User: A phenylalanine on a helix of the target, UPF0237 protein PAE3582, sits at the heart of the site this nanobody covers. How do the two fit together?

Target sequence: MELAVVSVLGADRVGIVAGISSVLAKHNVNIVDISQTVVQNIFSMVMIVDISKADVDISQLRRELEEEGKRLGVMVAVYHIDVFKYMQRI

Starting nanobody: EVQLVESGGGLVQPGRSLTLSCAASGFTSILNSMGWYRQAPGKQRELVAAIIGTYAKYADSVKGRFTISRDNAKNSIYLQMNSLRPEDTALYYCAARDFLLNKTYWGQGTQVTVSS

Backbone model:
């Protein structure tokens, strides 16, 4: 199982989750976990997604999710779960 | 600016338990990942456990013995360390990562020593 983190931040509006999820579904990416909150009209979401069966690599997936974020007016960041291994330095 | 303060370290006998705490302070915390790393003398710092949203990841060496938990209201994480072994001796660091700002915050570390 190969996991990635998708983080989303921006003004809360209808369709953010649907838009991000549609890109994931298009590429056969399953959502393993999702946490979201809205505070003072700011939407924040972190997803753990399974890219092991994705039809694109993480770089292409990141590009498409970032483009969808631009359409939705939100910031999107995508990282491979192994990013935690590389936090060993000051 | 986010600051991280660890607590709960100490000297314990093998087989005993400790709970580490890490409190993040700072304004406008958005859901981010937080975790525990440790570094023994002469070794590289290694992941112990991290929590991302509601998902927890553990190093193989601590699975089944350590449990990470998070209190989002307090911007705090905890590490319950059971069945401690001498090889768990290390300086334990709290870390928080903001993926959107691509910024990692580190605490000062709290020492855990497991010896008879």
């Amino acid at each position: 199982m190969e996991l990635a983190v998708v983080s989303v931040l921006g003004a809360d509006r209808v369709g953010i989750v649907a838009g991000i999820s549609s890109v994931l579904a298009k590429h056969n990416v399953n959502i393993v976990d999702i946490s979201q909150t809205v505070v003072q009209n700011i939407f924040s979401m972190v997803m753990i997604v399974d890219i092991s069966k994705a039809d694109v690599d993480i770089s292409q997936l990141r590009r498409e999710l970032e483009e969808e974020g631009k359409r939705l007016g939100v910031m999107v960041a995508v990282y491979h779960i192994d990013v935690f291994k590389y936090m060993q330095r000051i | 600016e986010v600051q991280l303060v660890e607590s709960g370290g100490g000297l314990v006998q093998p087989g005993r338990s400790l709970t580490l705490s890490c409190a993040a302070s700072g304004f406008t915390s958005i859901l981010n990942s937080m975790g525990w790393y440790r570094q023994a003398p002469g070794k590289q710092r290694e992941l112990v456990a991290a929590i991302i949203g509601t998902y927890a990841k553990y190093a193989d060496s601590v699975k089944g013995r350590f449990t990470i938990s998070r209190d989002n209201a307090k911007n705090s994480i905890y590490l319950q360390m059971n069945s401690l072994r001498p090889e768990d001796t290390a300086l334990y660091y709290c870390a928080a990562r903001d993926f959107l700002l691509n910024k990692t915050y580190w605490g000062q570390g709290t020492q855990v020593t497991v010896s008879s």

Expert: All structures and binding effects here are computed, not measured. Numbering runs sequentially along each chain.

That phenylalanine, target F84, touches binder S33, A50, I52 and F99, while nearby target M87 meets binder Y37, R97, T104 and W106. On the target's strands, CDR3 covers V5, L9 and Y79, and CDR2 hydrogen-bonds to D33 and S35. This design is the current lead, and every mutation is in the binder.

User: What happens with Y to H at position 55 and R to Q at position 97?

Expert: The pair is predicted to impair binding. Y55 lies against target L3 and I48, and R97 against target M87. Smaller polar replacements may cover these hydrophobic residues poorly, but the mutant has no reliable pose to confirm it.

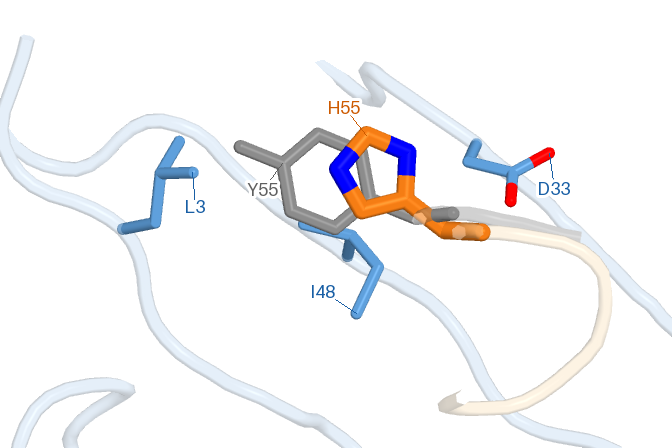
Y to H at position 55, old side chain gray and new orange, with target L3, D33 and I48 in blue. These views use one predicted model apiece and draw its polar contacts as dashes; a bond that most other predictions lack is treated as absent in the text.

User: And L to V at position 31 with S to D at position 33?

Expert: This design is less likely to bind, by the model. L31 only grazes target S44 and V46, whereas S33 touches target F84. A charge beside that ring could be costly, though the new contacts are uncertain.

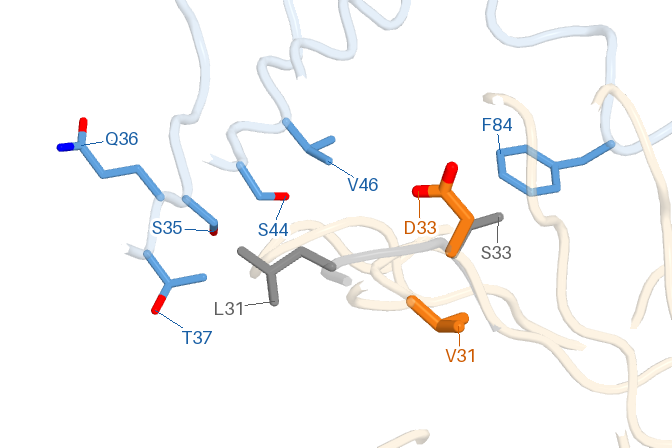
L to V at position 31 and S to D at position 33, overlaid on the earlier pose near target S44, V46 and F84.

User: What about L to F at position 31 and Y to N at position 55?

Expert: Together they are predicted to impair binding. No dependable pose emerges. Asparagine may be too small and polar to replace the ring on target L3 and I48, but F31 could also contribute.

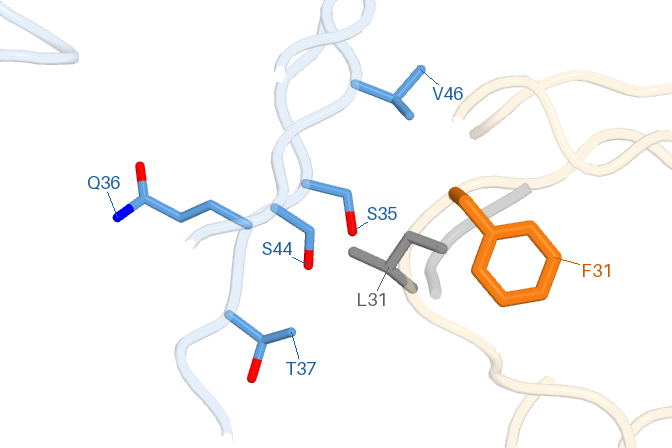
L to F at position 31, near target S35, S44 and V46.

User: How do I to M at position 52 and Y to R at position 55 fare?

Expert: By the model, binding becomes less likely. I52 nestles among target V5, I48, I81 and F84. A flexible methionine there and a charge at 55 might both disturb hydrophobic packing, although their placement is unresolved.

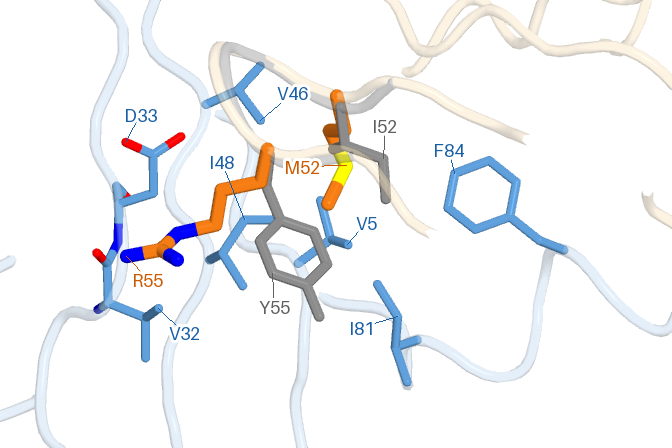
I to M at position 52 and Y to R at position 55, overlaid on the earlier pose near target V5, D33, I48 and F84.

User: What about S to D at position 33 with R to K at position 97?

Expert: These are predicted to impair binding, so the starting design remains the current lead. There is no trustworthy pose, but both designs with aspartate at 33 fall behind, hinting that charge suits target F84 poorly.

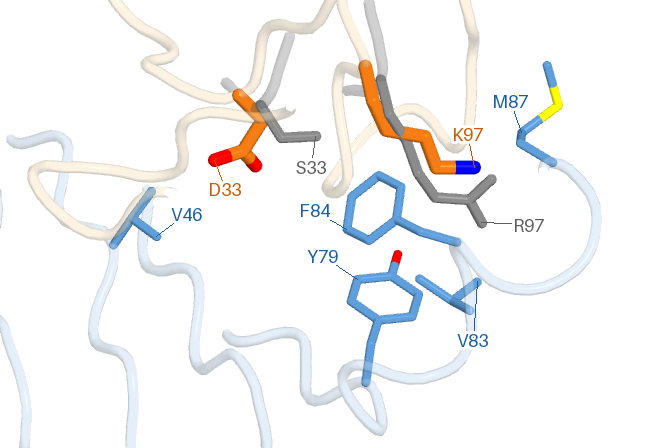
R to K at position 97 and S to D at position 33, with target Y79, F84 and M87.

User: And L to Y at position 31 with L to F at position 100?

Expert: This design is more likely to bind, by the model, and becomes the current lead. F100 keeps leucine's contacts with target S7, L9, M75, V76 and A77 and adds V8, so the ring may fill this patch better. Y31 finds no stable partner here, though neither mutation is isolated. Binder K57 also reaches target K85, while R97 leaves target M87.

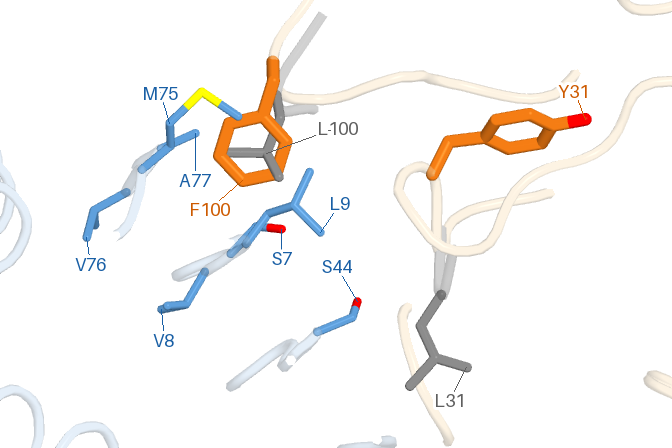
L to F at position 100 and L to Y at position 31, with target S7, V8, L9 and M75.

User: What follows from S to R at position 33 and F to L at position 100?

Expert: They are predicted to impair binding severely. The complex cannot be placed reliably. Leucine removes the ring at 100, and arginine may crowd target F84 where serine fits.

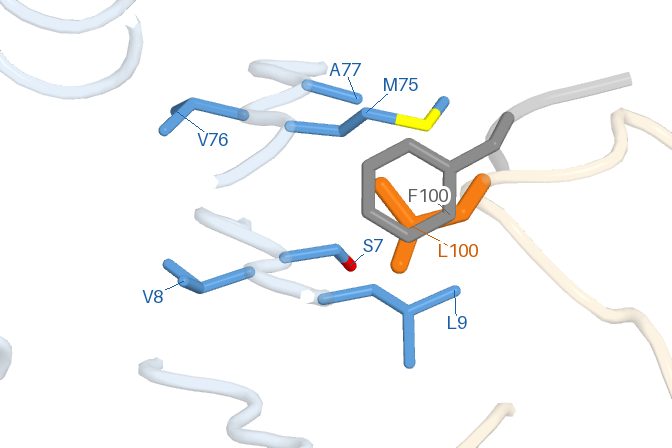
F to L at position 100, with target V8, L9, M75 and A77.

User: How about I to S at position 30 and T to S at position 54?

Expert: The pair is predicted to improve binding, and both carry forward. I30 has no lasting contact in the previous lead, while S30 brushes target S44 and V46. S54 keeps the hydrogen bond to target D33 and adds one from its backbone to target S35, and binder A50 regains target F84. Smaller side chains may let the loops settle closer.

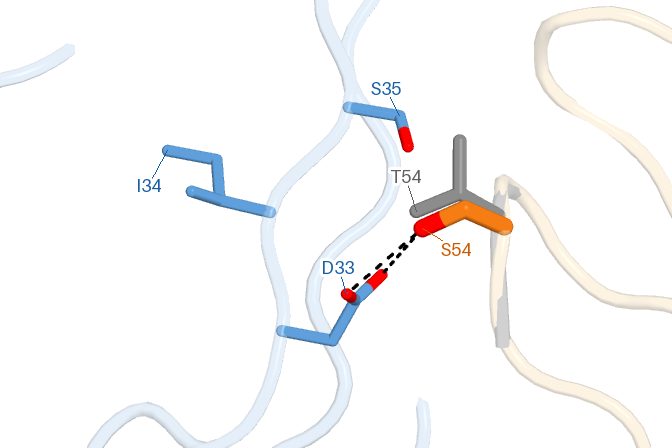
T to S at position 54, with target D33, I34 and S35.

User: And S to R at position 54 with F to A at position 99?

Expert: The result is less likely to bind, by the model. R54 gains a salt bridge to target D33 and hydrogen bonds to I34 and S35. However, A99 still touches target Y79 but loses the backbone bond to it, along with the ring's contacts on V5, S7 and F84. The new polar bonds apparently cannot make up for that.

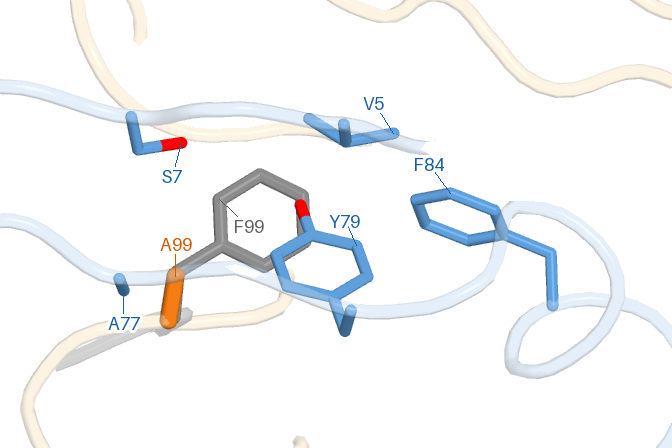
F to A at position 99, with target V5, S7, Y79 and F84.

User: What do I to L at position 52 and T to Q at position 104 do?

Expert: They are predicted to impair binding sharply. L52 keeps target V5 and I48 but loses F84, while Q104 touches target M87 as threonine does. Binder Y31, which in the current lead bonds to target S7 and rests on L9 and S44, trades these for S35 and V46. Isoleucine's branching may matter, though Q104 could share responsibility.

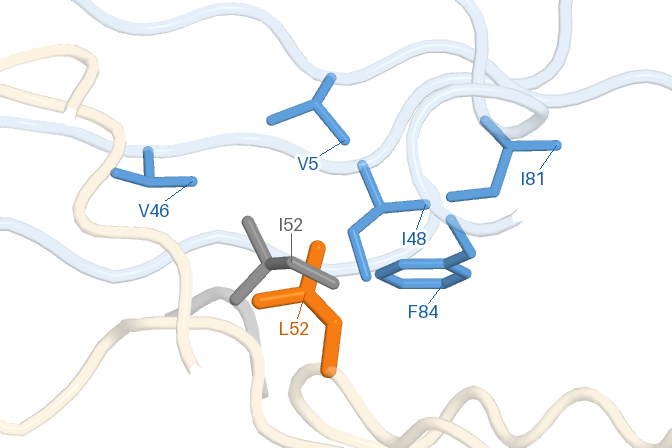
I to L at position 52, with target V5, I48 and F84.

User: What about Y to F at position 55 and R to F at position 97?

Expert: Binding is more likely, by the model, making this the current lead. F55 holds target L3 and I48 without tyrosine's hydroxyl. R97 touches target M87 in the previous lead, and F97 spans both M87 and Y79. Uncharged rings plausibly suit these largely nonpolar surfaces, but the credit cannot be divided.

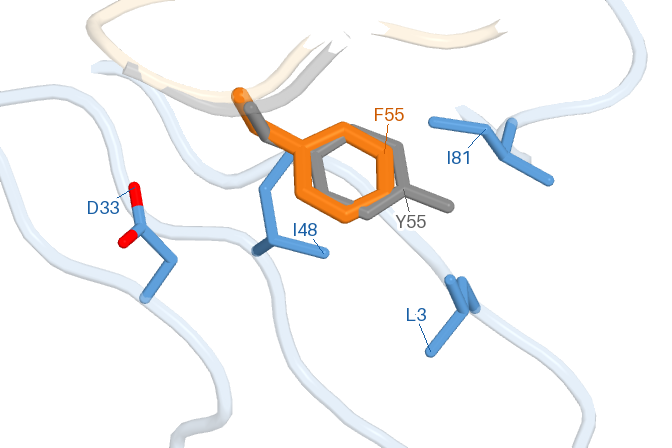
Y to F at position 55, with target L3, D33 and I48.

User: And Y to L at position 31 with F to W at position 100?

Expert: This design is far less likely to bind, by the model. L31 loses the backbone bond to target S7 and the contacts with L9 and S44. W100 reaches the same residues as phenylalanine, so its extra bulk brings no new partner to offset the loss.

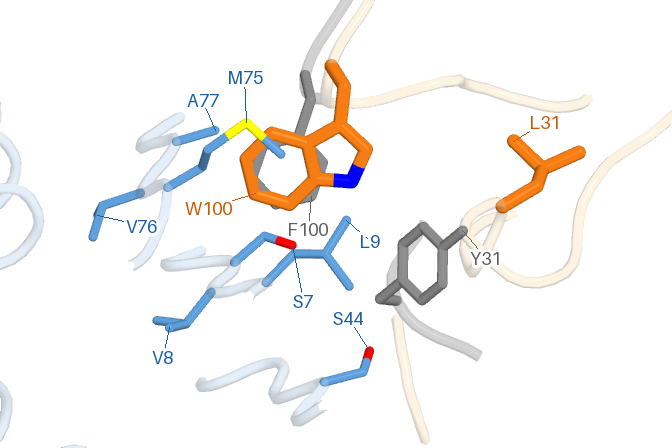
F to W at position 100 and Y to L at position 31, with target S7, L9, S44 and M75.

User: How do Y to V at position 31 and S to T at position 54 compare?

Expert: They are predicted to impair binding. T54 preserves serine's bonds to target D33 and S35, whereas V31 lets go of target S7, L9 and S44. That suggests the missing tyrosine matters, without isolating it.

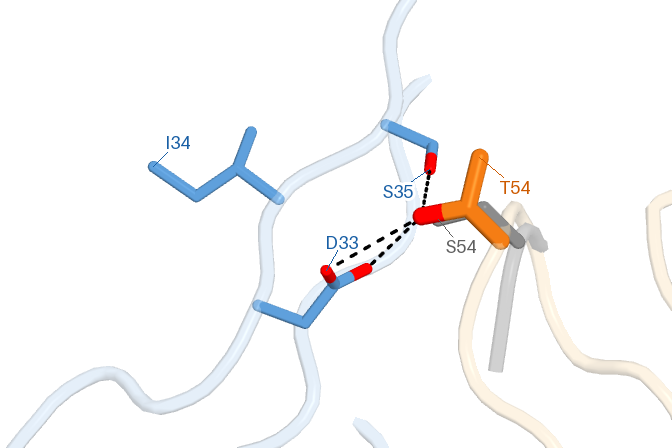
S to T at position 54, with target D33, I34 and S35.

User: What about F to P at position 100 and N to S at position 102?

Expert: By the model, binding becomes much less likely. Proline retains only target L9 and M75, and binder Y31 loses its bond to target S7. S102 hydrogen-bonds to target Y79, which asparagine merely skims, but that seems a poor exchange for the ring.

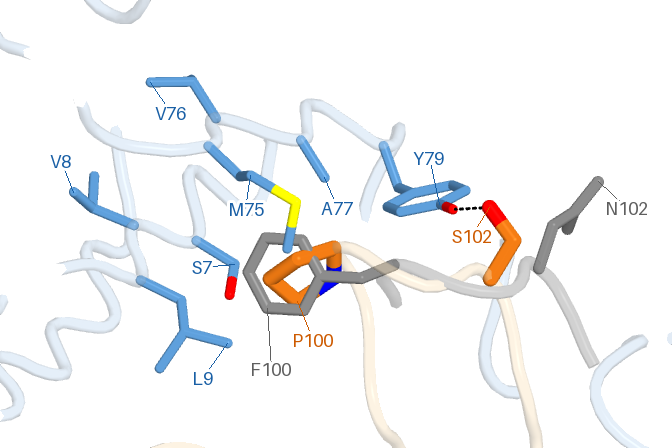
F to P at position 100 and N to S at position 102, with target L9, M75 and Y79.

User: And S to L at position 33 with F to I at position 97?

Expert: These are predicted to impair binding greatly. L33 reaches beyond target F84 to V83 and M87, and I97 swaps target Y79 for Y86. The nanobody shifts, losing backbone bonds to target S7 and S35. Bulk at 33 may push it out of position.

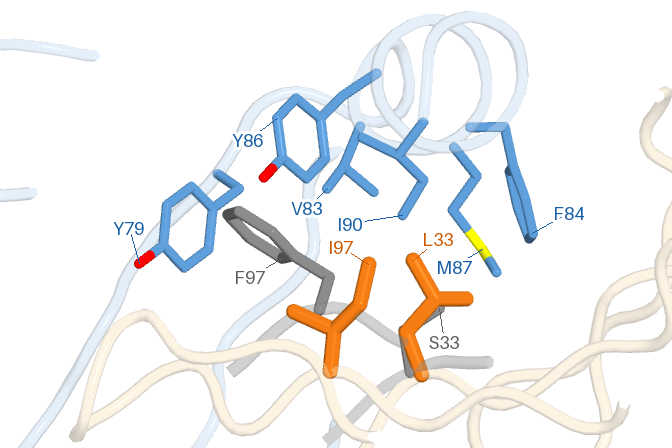
F to I at position 97 and S to L at position 33, with target Y79, F84, Y86 and M87.

User: What happens with S to V at position 30 and F to Y at position 99?

Expert: The design is less likely to bind, by the model. Y99 keeps phenylalanine's contacts, and V30 only grazes target S44. Binder Y31 loses its bond to target S7, but contacts appear with target Q88 and I81, so the cause is unclear.

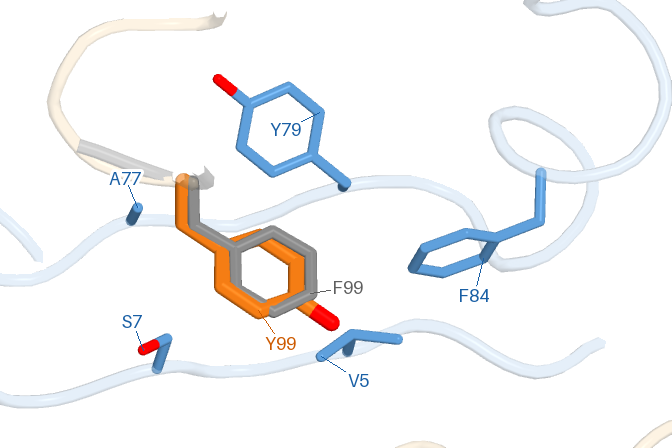
F to Y at position 99, with target V5, S7, Y79 and F84.

User: Which design comes out best overall?

Expert: The current lead, carrying S30, Y31, S54, F55, F97 and F100, is far more likely to bind than the start, by the model, and its interface is predicted with confidence.

Final nanobody: EVQLVESGGGLVQPGRSLTLSCAASGFTSSYNSMGWYRQAPGKQRELVAAIIGSFAKYADSVKGRFTISRDNAKNSIYLQMNSLRPEDTALYYCAAFDFFLNKTYWGQGTQVTVSS

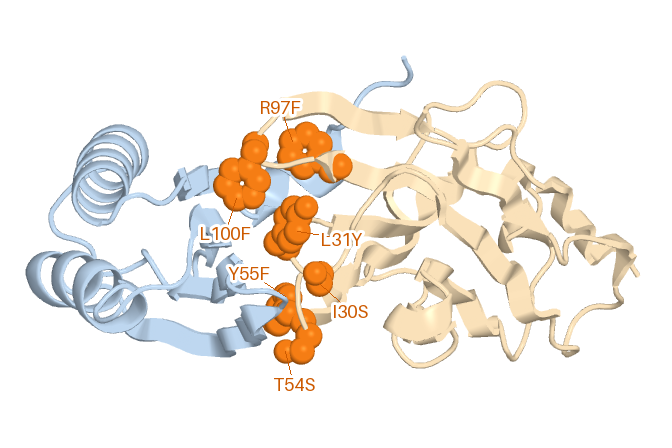
The final complex, with the target pale blue, the binder pale orange and side chains that differ from the start as orange spheres.

User: What does this target want from a binder?

Expert: The predictions favor phenylalanines over its hydrophobic patches: binder F100 on target L9 and M75 through A77, F99 on V5, Y79 and F84, F97 on Y79 and M87, and F55 on L3 and I48. Around target F84, they favor the binder's branched I52 and small S33. Binder Y31 and S54 add hydrogen bonds to the strands, while framework Y37 and W106 cover target M87.

Since the mutations come in pairs, single-position lessons are inferences. Still, the predictions argue against charge or bulk at 33, reshaping 52, strongly polar residues at 55, and giving up the rings at 31, 97, 99 or 100.